# Reviewing an antibody Fv against a blue copper domain protein

An aspartate in a loop, just beyond a histidine and an alanine, marked the site on this target, a blue (type 1) copper domain-containing protein from Bacteroidota. Both chains of the starting antibody Fv converged on it.

Target sequence: MKKIILLTVLLFLSCSSDSSDDGYGQYDNGDSYNNSSDSGYPVSVSPNGMSDYMLSGKDRNGNISGNDPQIEFKVGDKISFTVSSSGHPFYLKTKASVGTADIIMGISNNGTSSGKISWTPTQAGTFYYQCSLHADMSGMIVITD

Starting design: VH: QVQLVQSGAEVKKPGSSVKVSCKASGGFFFTSAISWVRQAPGQGLEWMGWIYPTFGKTNYAQKFQGRVIITADESSNTAYMELNSLKSEDTAVYYCAKRYKGFSPDPGAPSSNGLDIWGQGTMVTVSS VL: DIVLTQTPLSLPVSLGDQASISCRSSQSLLDSEGITYLHWYLQKPGQSPKLLIYKVSNRASGVPDRFSGSGSGTDFTLKISRVEAEDLGVYFCSQGSVETPWTFGAGTKLELK

A model of the two together, with the target as the first chain:
Amino acid sequence: MKKIILLTVLLFLSCSSDSSDDGYGQYDNGDSYNNSSDSGYPVSVSPNGMSDYMLSGKDRNGNISGNDPQIEFKVGDKISFTVSSSGHPFYLKTKASVGTADIIMGISNNGTSSGKISWTPTQAGTFYYQCSLHADMSGMIVITD
Amino acid sequence: QVQLVQSGAEVKKPGSSVKVSCKASGGFFFTSAISWVRQAPGQGLEWMGWIYPTFGKTNYAQKFQGRVIITADESSNTAYMELNSLKSEDTAVYYCAKRYKGFSPDPGAPSSNGLDIWGQGTMVTVSS
Amino acid sequence: DIVLTQTPLSLPVSLGDQASISCRSSQSLLDSEGITYLHWYLQKPGQSPKLLIYKVSNRASGVPDRFSGSGSGTDFTLKISRVEAEDLGVYFCSQGSVETPWTFGAGTKLELK
Repeated sequence: MKKIILLTVLLFLSCSSDSSDDGYGQYDNGDSYNNSSDSGYPVSVSPNGMSDYMLSGKDRNGNISGNDPQIEFKVGDKISFTVSSSGHPFYLKTKASVGTADIIMGISNNGTSSGKISWTPTQAGTFYYQCSLHADMSGMIVITD
Repeated sequence: QVQLVQSGAEVKKPGSSVKVSCKASGGFFFTSAISWVRQAPGQGLEWMGWIYPTFGKTNYAQKFQGRVIITADESSNTAYMELNSLKSEDTAVYYCAKRYKGFSPDPGAPSSNGLDIWGQGTMVTVSS
Repeated sequence: DIVLTQTPLSLPVSLGDQASISCRSSQSLLDSEGITYLHWYLQKPGQSPKLLIYKVSNRASGVPDRFSGSGSGTDFTLKISRVEAEDLGVYFCSQGSVETPWTFGAGTKLELK
């Protein structure tokens, strides 16, 4: 393994919300328990050709599913990506672009094609998951305070 | 869902330039390309190029290489197409278009790579 | 550049007829993952194009099942099993991926006899 300089600031902020659209998946807000201290929000990642990542799991709006979905969390949420996308390196980035520029620093295994990426965001903003090879394989990650 | 709204019709002289805008609204998604396609009166569709708005990567059709500049302003959800050195044969309706990206009700459903969101078109007339 | 050749360029029909439109590519459209990015659009007079069929044979949302697409490699077909008045207009095939320029066929005008 290459030398990895890891500077991770872990901030934990948890908030539940009831967002209105449950046409694509099952929302469970209010009395839902999200795993907040160990694995937090589990997200599975697989490829759909060179066009999309297929995601499934949970975010702050409930269940997520489908191709390149927008996913939403808060600062301090523990997000765990389980990546099974051989040939499609999965990067967490500050911009939606191919290549390895603009990666979010301090995240172990960022860019894996197979394995787990754990991320606890420390700043609110708009971020992206992005294949380094295929520009269309990307989606938005919205982090709020 | 997402709508693409283009700037209004323009009348231009040969040798001048035109810049058409395309604003996305209603649940904007930056992670797919915005294409520009033109259609001369009575003619077919002609792809001009695309841009990925979040980082400005472009791809231009060979015919327009050197005359077209496609840009985007991420903060305003707007893409632009500028065509330089206009000639009478550049008289056309200019469209912006993109693929939809968003939640899918069926995990594993086929992803469309087609242009399923189109602007209303912008007529550009080049005449003396 | 990949050239798409549509035939016929004009297709006169009566309502209720079957219609068939061919699109031929200058090279195979099958990618390394077994996917073919060949799409069909309908443009009605005065309107923007509308996606009908994506990836050879998949109907876009709201497209009636009288439309079907088929083909592989270089040869593709759009069929309409029973033409209705709302189907009149110009049909375009297209191809394109993230790695190649997009191209359109010249169009096939479906019109009343």

All structures and outcomes here were computed predictions, judged at the binding interface, and none was measured. Numbering runs sequentially along each chain and follows no antibody scheme.

That aspartate, target Asp136, met heavy-chain Tyr52 and Lys101 and light-chain Val98. Nearby, target Asp52 and Asp68 formed salt bridges with heavy-chain Arg99 and Lys101, respectively. Each mutant was built on and compared with the template, meaning the best design up to that point.

## Glycine in place of heavy-chain Ser111

In the prediction, this glycine rendered the binder less sticky toward the target. Ser111, in CDR-H3, had hydrogen-bonded to target Asp52. Losing the hydroxyl probably cost that bond in this template, although the mutant could not be placed reliably enough to tell. The template stood.

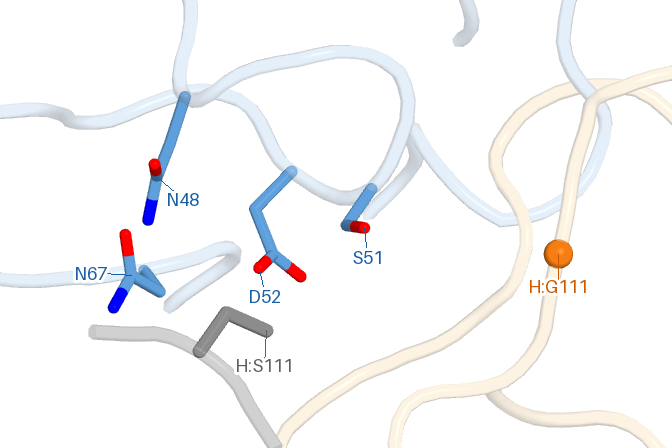
Glycine (orange) in place of heavy-chain Ser111 (gray), overlaid on the earlier pose, with target Asn48, Ser51, Asp52 and Asn67 in blue. Each close-up shows one of several predicted models, with close polar atoms joined by dashes; some don't hold up in repeat predictions, and the text doesn't count them.

## Glycine in place of heavy-chain Ser111 and glutamine in place of Asn113

With both substitutions installed, the Fv was predicted to be an inferior binder, and neither was kept. Asn113 had hydrogen-bonded to target Ser51, next to the serine's partner, Asp52. The new contacts were uncertain, and since the glycine had already fared badly alone, the longer amide could not be blamed separately.

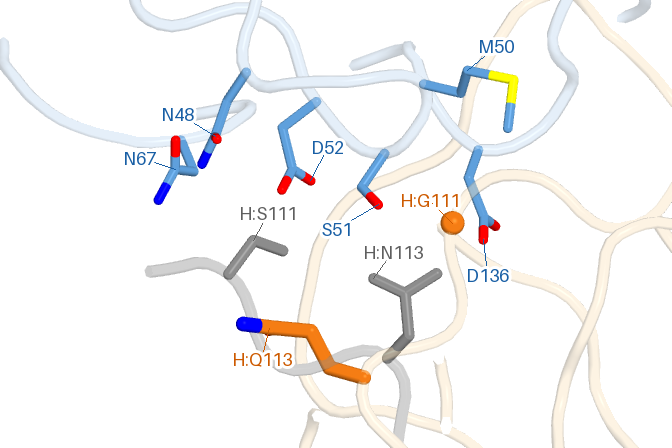
Heavy-chain Gly111 and Gln113 overlaid on the earlier pose, near target Ser51 and Asp52.

## Glutamate in place of heavy-chain Lys101; glutamine in place of light-chain Glu33

Introducing this pair brought a steep decline in predicted binding. Lys101, in CDR-H3, had paired with target Asp68 and hydrogen-bonded to the backbone of Asp136 and Ser138, while light-chain Glu33 rested against target Gly49. No dependable pose emerged, but a glutamate could not donate those bonds and would probably repel the aspartates. That made it the likelier culprit in a pair that was discarded whole.

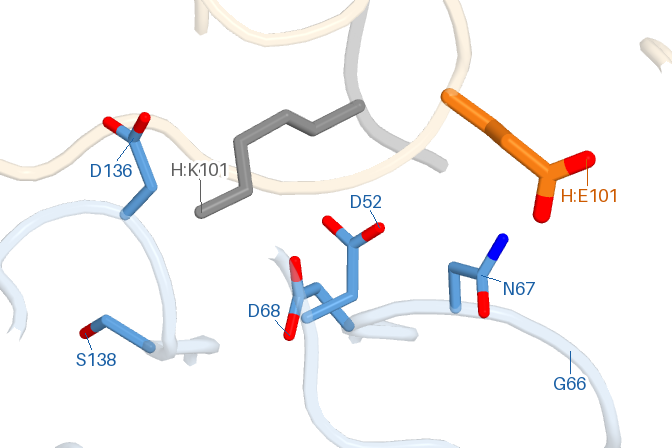
Glutamate in place of heavy-chain Lys101, with target Asp68, Asp136 and Ser138.

## Heavy-chain histidine in place of Thr31, asparagine in place of Phe55 and Ala109, and serine in place of Lys101

As modelled, these substitutions rendered the binder far less sticky, and the template stayed. Thr31 had lain against target Tyr128 and Gly139, and Phe55 against Ala96 and Ser97, while Ala109 only grazed Asn67. The mutant's placement was unresolved. Removing both an aromatic ring and the lysine's charge plausibly hurt, but their shares could not be separated.

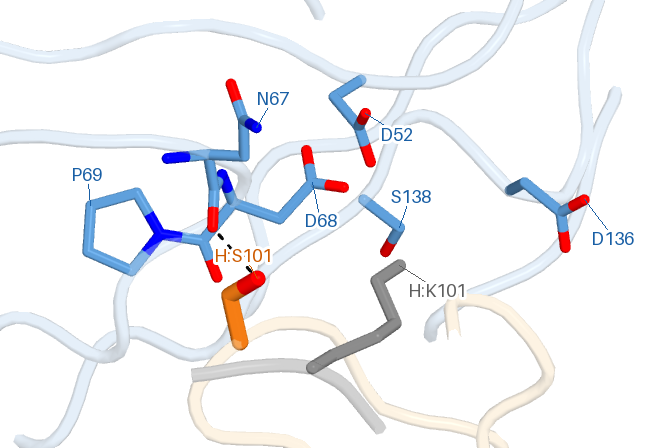
Serine in place of heavy-chain Lys101, with target Asp68, Asp136 and Ser138.

## Heavy-chain arginine in place of Tyr52 and Lys101, and valine in place of Pro105; light-chain phenylalanine in place of Asp31

With this set installed, the Fv proved an inferior binder in the prediction and was set aside. Tyr52, in CDR-H2, had covered target Ala135 and hydrogen-bonded to Asp136. Pro105 had no lasting contact, and light-chain Asp31 brushed target Met50. Without a trustworthy pose the cause stayed open, though positive charge alone seemed insufficient for this acidic site.

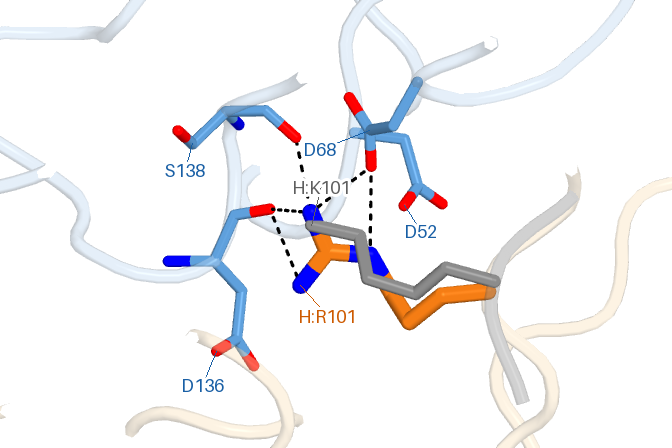
Arginine in place of heavy-chain Lys101, with target Asp52, Asp68, Asp136 and Ser138.

## Isoleucine in place of heavy-chain Gly108

Introducing isoleucine gave a decline in computed binding, so glycine remained. Contacts did not explain this, since Gly108 had no consistent partner and the mutant had no clear pose. A branched side chain may have restricted the shape of CDR-H3.

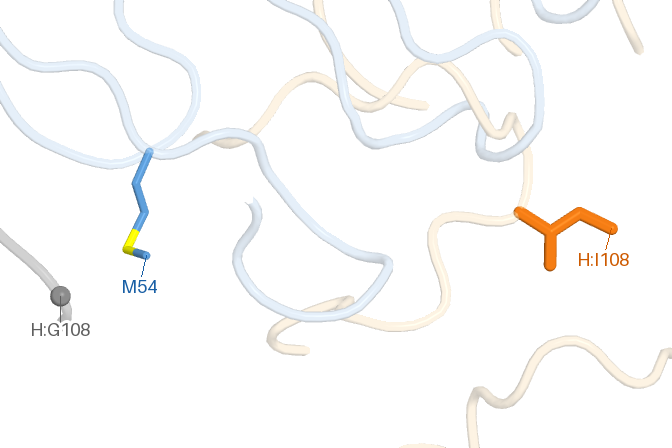
Isoleucine in place of heavy-chain Gly108, overlaid on the earlier pose, with target Met54.

## Leucine in place of heavy-chain Ser111

In the model, leucine rendered the binder less sticky, and it was dropped. Its position was uncertain, but like glycine it lacked a hydroxyl to offer target Asp52. Declines with both a smaller and a larger residue suggested that the starting template benefited from that hydrogen bond.

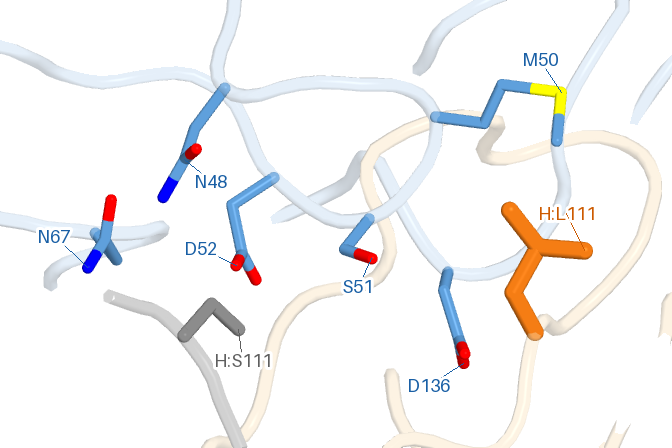
Leucine in place of heavy-chain Ser111, overlaid on the earlier pose, near target Asn48, Ser51 and Asp52.

## Heavy-chain valine in place of Thr54, glutamine in place of Phe103 and glycine in place of Ser111; light-chain asparagine in place of Ser97

With these installed, the Fv was predicted to be a superior binder, and it became the template. Phe103 had leaned on target Pro69, whereas Gln103 hydrogen-bonded to the backbone of target Ser65. Val54 still touched target Ala96 but gave up threonine's hydrogen bond there and its contact with Tyr128. Gly111 skimmed target Asn48 and Asn67, and light-chain Asn97 just reached target Met50.

Elsewhere, heavy-chain Ser104 gained a backbone-to-backbone bond with target Ser65, heavy-chain Lys101 a salt bridge with Asp136, and light-chain Lys55 a hydrogen bond to Asn48. CDR-H3 appeared to have settled along a target strand, perhaps offsetting the loss of Ser111, but no single substitution could be credited.

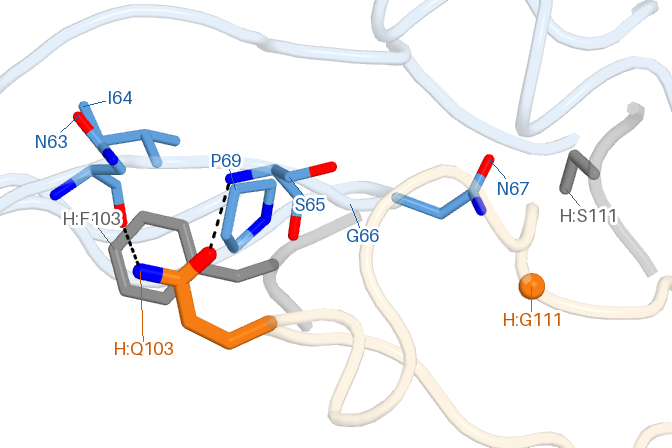
Heavy-chain Gln103 and Gly111 near target Ser65, Asn67 and Pro69, with the old binder overlaid on the new pose.

## Glutamine in place of heavy-chain Phe30 and lysine in place of Arg99

Introducing these two yielded an improvement in predicted binding, and both were carried forward. Gln30 lay against target Met140, as phenylalanine had. Lys99 kept arginine's salt bridges to target Asp52 and Asp136 and its bond to the Ser51 backbone, while its packing moved from Ser51 to Asp136. Heavy-chain Thr31 gained a bond to the target Ser138 backbone and contact with Ser138 and Gly139. Either a slimmer cation or a resettled CDR-H1 could have accounted for the gain.

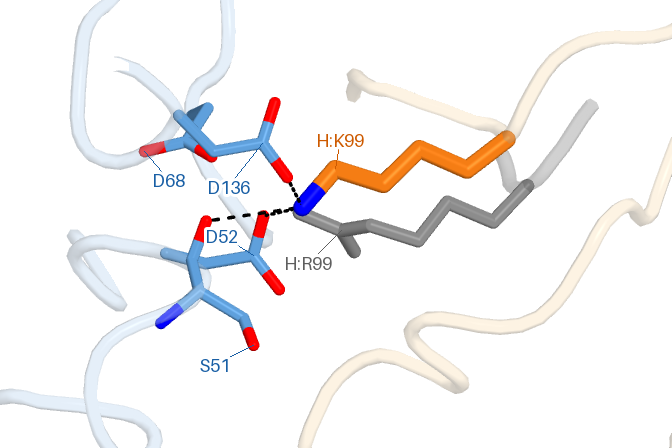
Lysine in place of heavy-chain Arg99, with target Ser51, Asp52, Asp68 and Asp136.

## Leucine in place of light-chain Glu99

By prediction, this leucine rendered the binder no more or less sticky, so the template kept glutamate. Both side chains met target Met50 from CDR-L3. Light-chain Glu33 gained contact with that methionine while light-chain Tyr37 lost its bond to the methionine's backbone, changes that may have cancelled out.

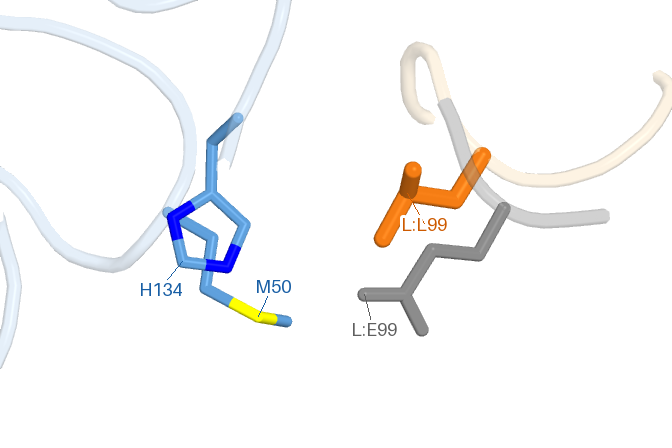
Leucine in place of light-chain Glu99, with target Met50 and His134.

## Glycine in place of heavy-chain Asn113

With this glycine installed, the Fv proved a superior binder in the model and became the template. Asn113 had touched and hydrogen-bonded to target Ser51, whereas glycine made no persistent contact. Light-chain Tyr37 now settled against Ser51, and heavy-chain Lys99 lost its packing against target Asp136 but kept the salt bridge. Removing the side chain may have made room for the tyrosine or relaxed the loop, outweighing the lost bond.

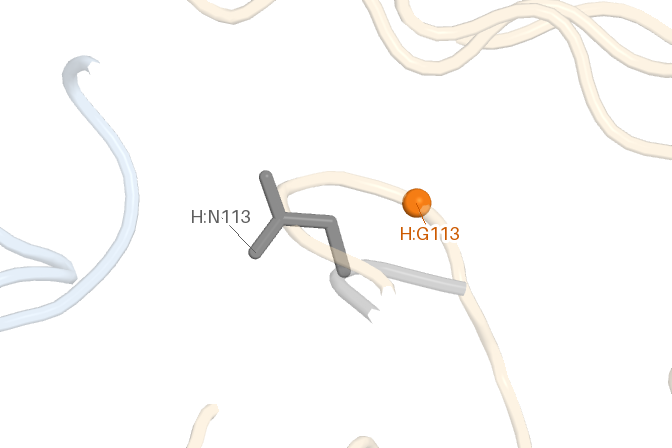
Glycine in place of heavy-chain Asn113, with the old binder overlaid on the new pose.

## Arginine in place of heavy-chain Gly102

Introducing arginine produced a large decline in expected binding, and glycine was retained. The Gly102 backbone had hydrogen-bonded to that of target Asn67. The mutant could not be positioned with confidence, but such a close approach probably left little room for a long side chain.

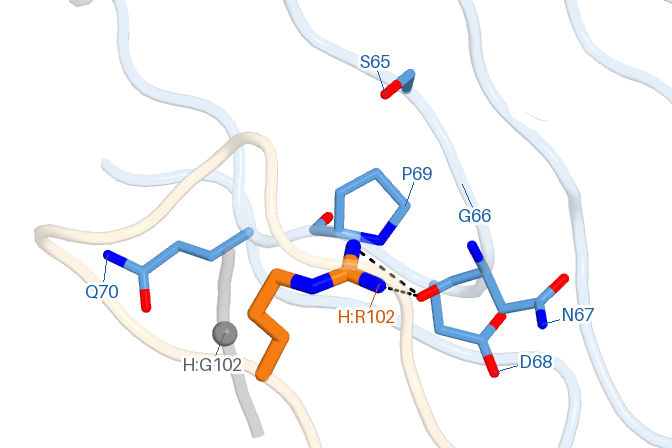
Arginine in place of heavy-chain Gly102, beside target Ser65 through Gln70.

## Heavy-chain asparagine in place of Thr31 and aspartate in place of Val54; light-chain leucine in place of Asp31 and tryptophan in place of Tyr37

As computed, this group rendered the binder less sticky, and it was not adopted. Heavy-chain Thr31 had hydrogen-bonded to target Ser138 and nestled against Tyr128 and Gly139, but asparagine made only glancing contacts. Asp54 lost valine's contact with target Tyr128, and neighboring heavy-chain Phe55 shifted from target Ala96 to Ala135.

Light-chain Leu31 lost touch with target Met50, while Trp37 met target Asn48 and Ser51 but lacked tyrosine's bond to the Met50 backbone. Together these losses apparently outweighed the gains, which included heavy-chain Pro110 reaching target Met54.

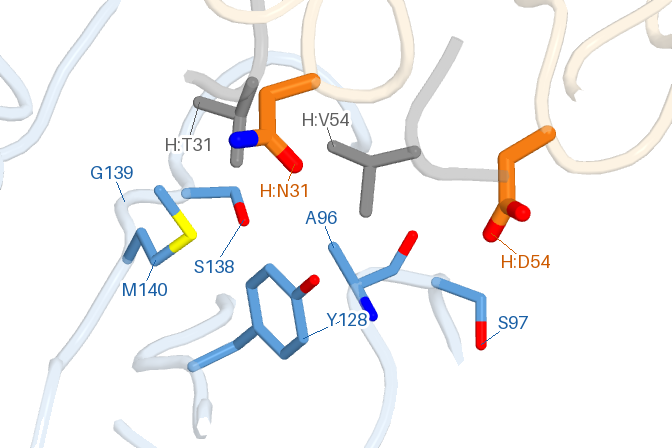
Heavy-chain Asn31 and Asp54, with target Ala96, Tyr128, Ser138 and Gly139.

## Heavy-chain arginine in place of Gln30, leucine in place of Tyr52 and methionine in place of Gly108; light-chain isoleucine in place of Tyr37

With these installed, the Fv was predicted to be a far inferior binder, leaving the template unchanged. Gln30 had by then only brushed target Asp68, Gln70 and Met140, and Gly108 had no regular partner. The tyrosines, however, had hydrogen-bonded to target Asp136 and the Met50 backbone, which aliphatic side chains could not do. That loss was a plausible cause, though no reliable pose supported it.

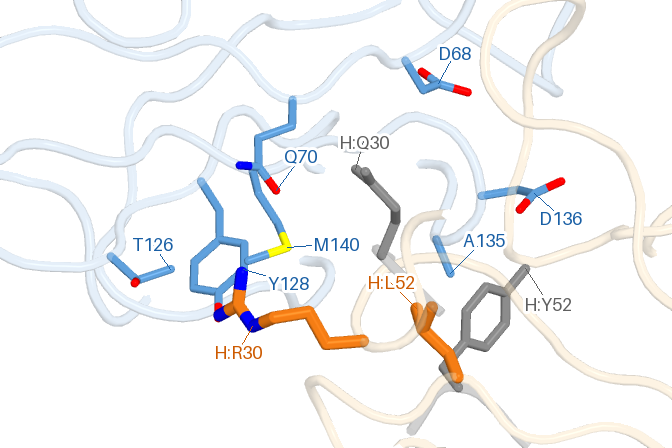
Heavy-chain Arg30 and Leu52 overlaid on the earlier pose, with target Gln70, Ala135, Asp136 and Met140.

## The final design and what the target favored

The best design was the template that arose from glycine in place of heavy-chain Asn113. It also carried heavy-chain Gln30, Val54, Lys99, Gln103 and Gly111, and light-chain Asn97. Its predicted binding was far better than the starting design's, with moderate confidence in the interface.

Final design: VH: QVQLVQSGAEVKKPGSSVKVSCKASGGFFQTSAISWVRQAPGQGLEWMGWIYPVFGKTNYAQKFQGRVIITADESSNTAYMELNSLKSEDTAVYYCAKKYKGQSPDPGAPGSGGLDIWGQGTMVTVSS VL: DIVLTQTPLSLPVSLGDQASISCRSSQSLLDSEGITYLHWYLQKPGQSPKLLIYKVSNRASGVPDRFSGSGSGTDFTLKISRVEAEDLGVYFCSQGNVETPWTFGAGTKLELK

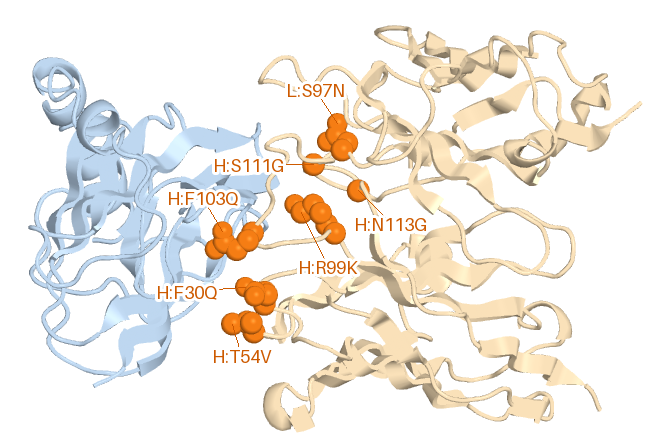
The final complex, with the target pale blue, the binder pale orange and the changed side chains as orange spheres.

The predictions favored lysines at heavy-chain 99 and 101, facing target Asp52, Asp68 and Asp136, with heavy-chain Tyr52 also bonding to Asp136. They favored a CDR-H3 running along target Ser65 to Asn67 through Gly102, a polar Gln103 and the Ser104 backbone, with glycine at 108 and 113.

Around that core, the preferred design placed heavy-chain Thr31 at target Ser138 and nonpolar heavy-chain Phe28, Val54 and Phe55 against target Met140, Tyr128 and Ala96, respectively. Light-chain Glu33, Tyr37 and Lys55 supplied hydrogen bonds to target His88, the Met50 backbone and Asn48.

The predictions disfavored bulk at heavy-chain 102 and 108, each tested alone. They also disfavored every mutant that replaced heavy-chain Thr31, Tyr52 or Lys101, or light-chain Tyr37, although those substitutions only ever came alongside others.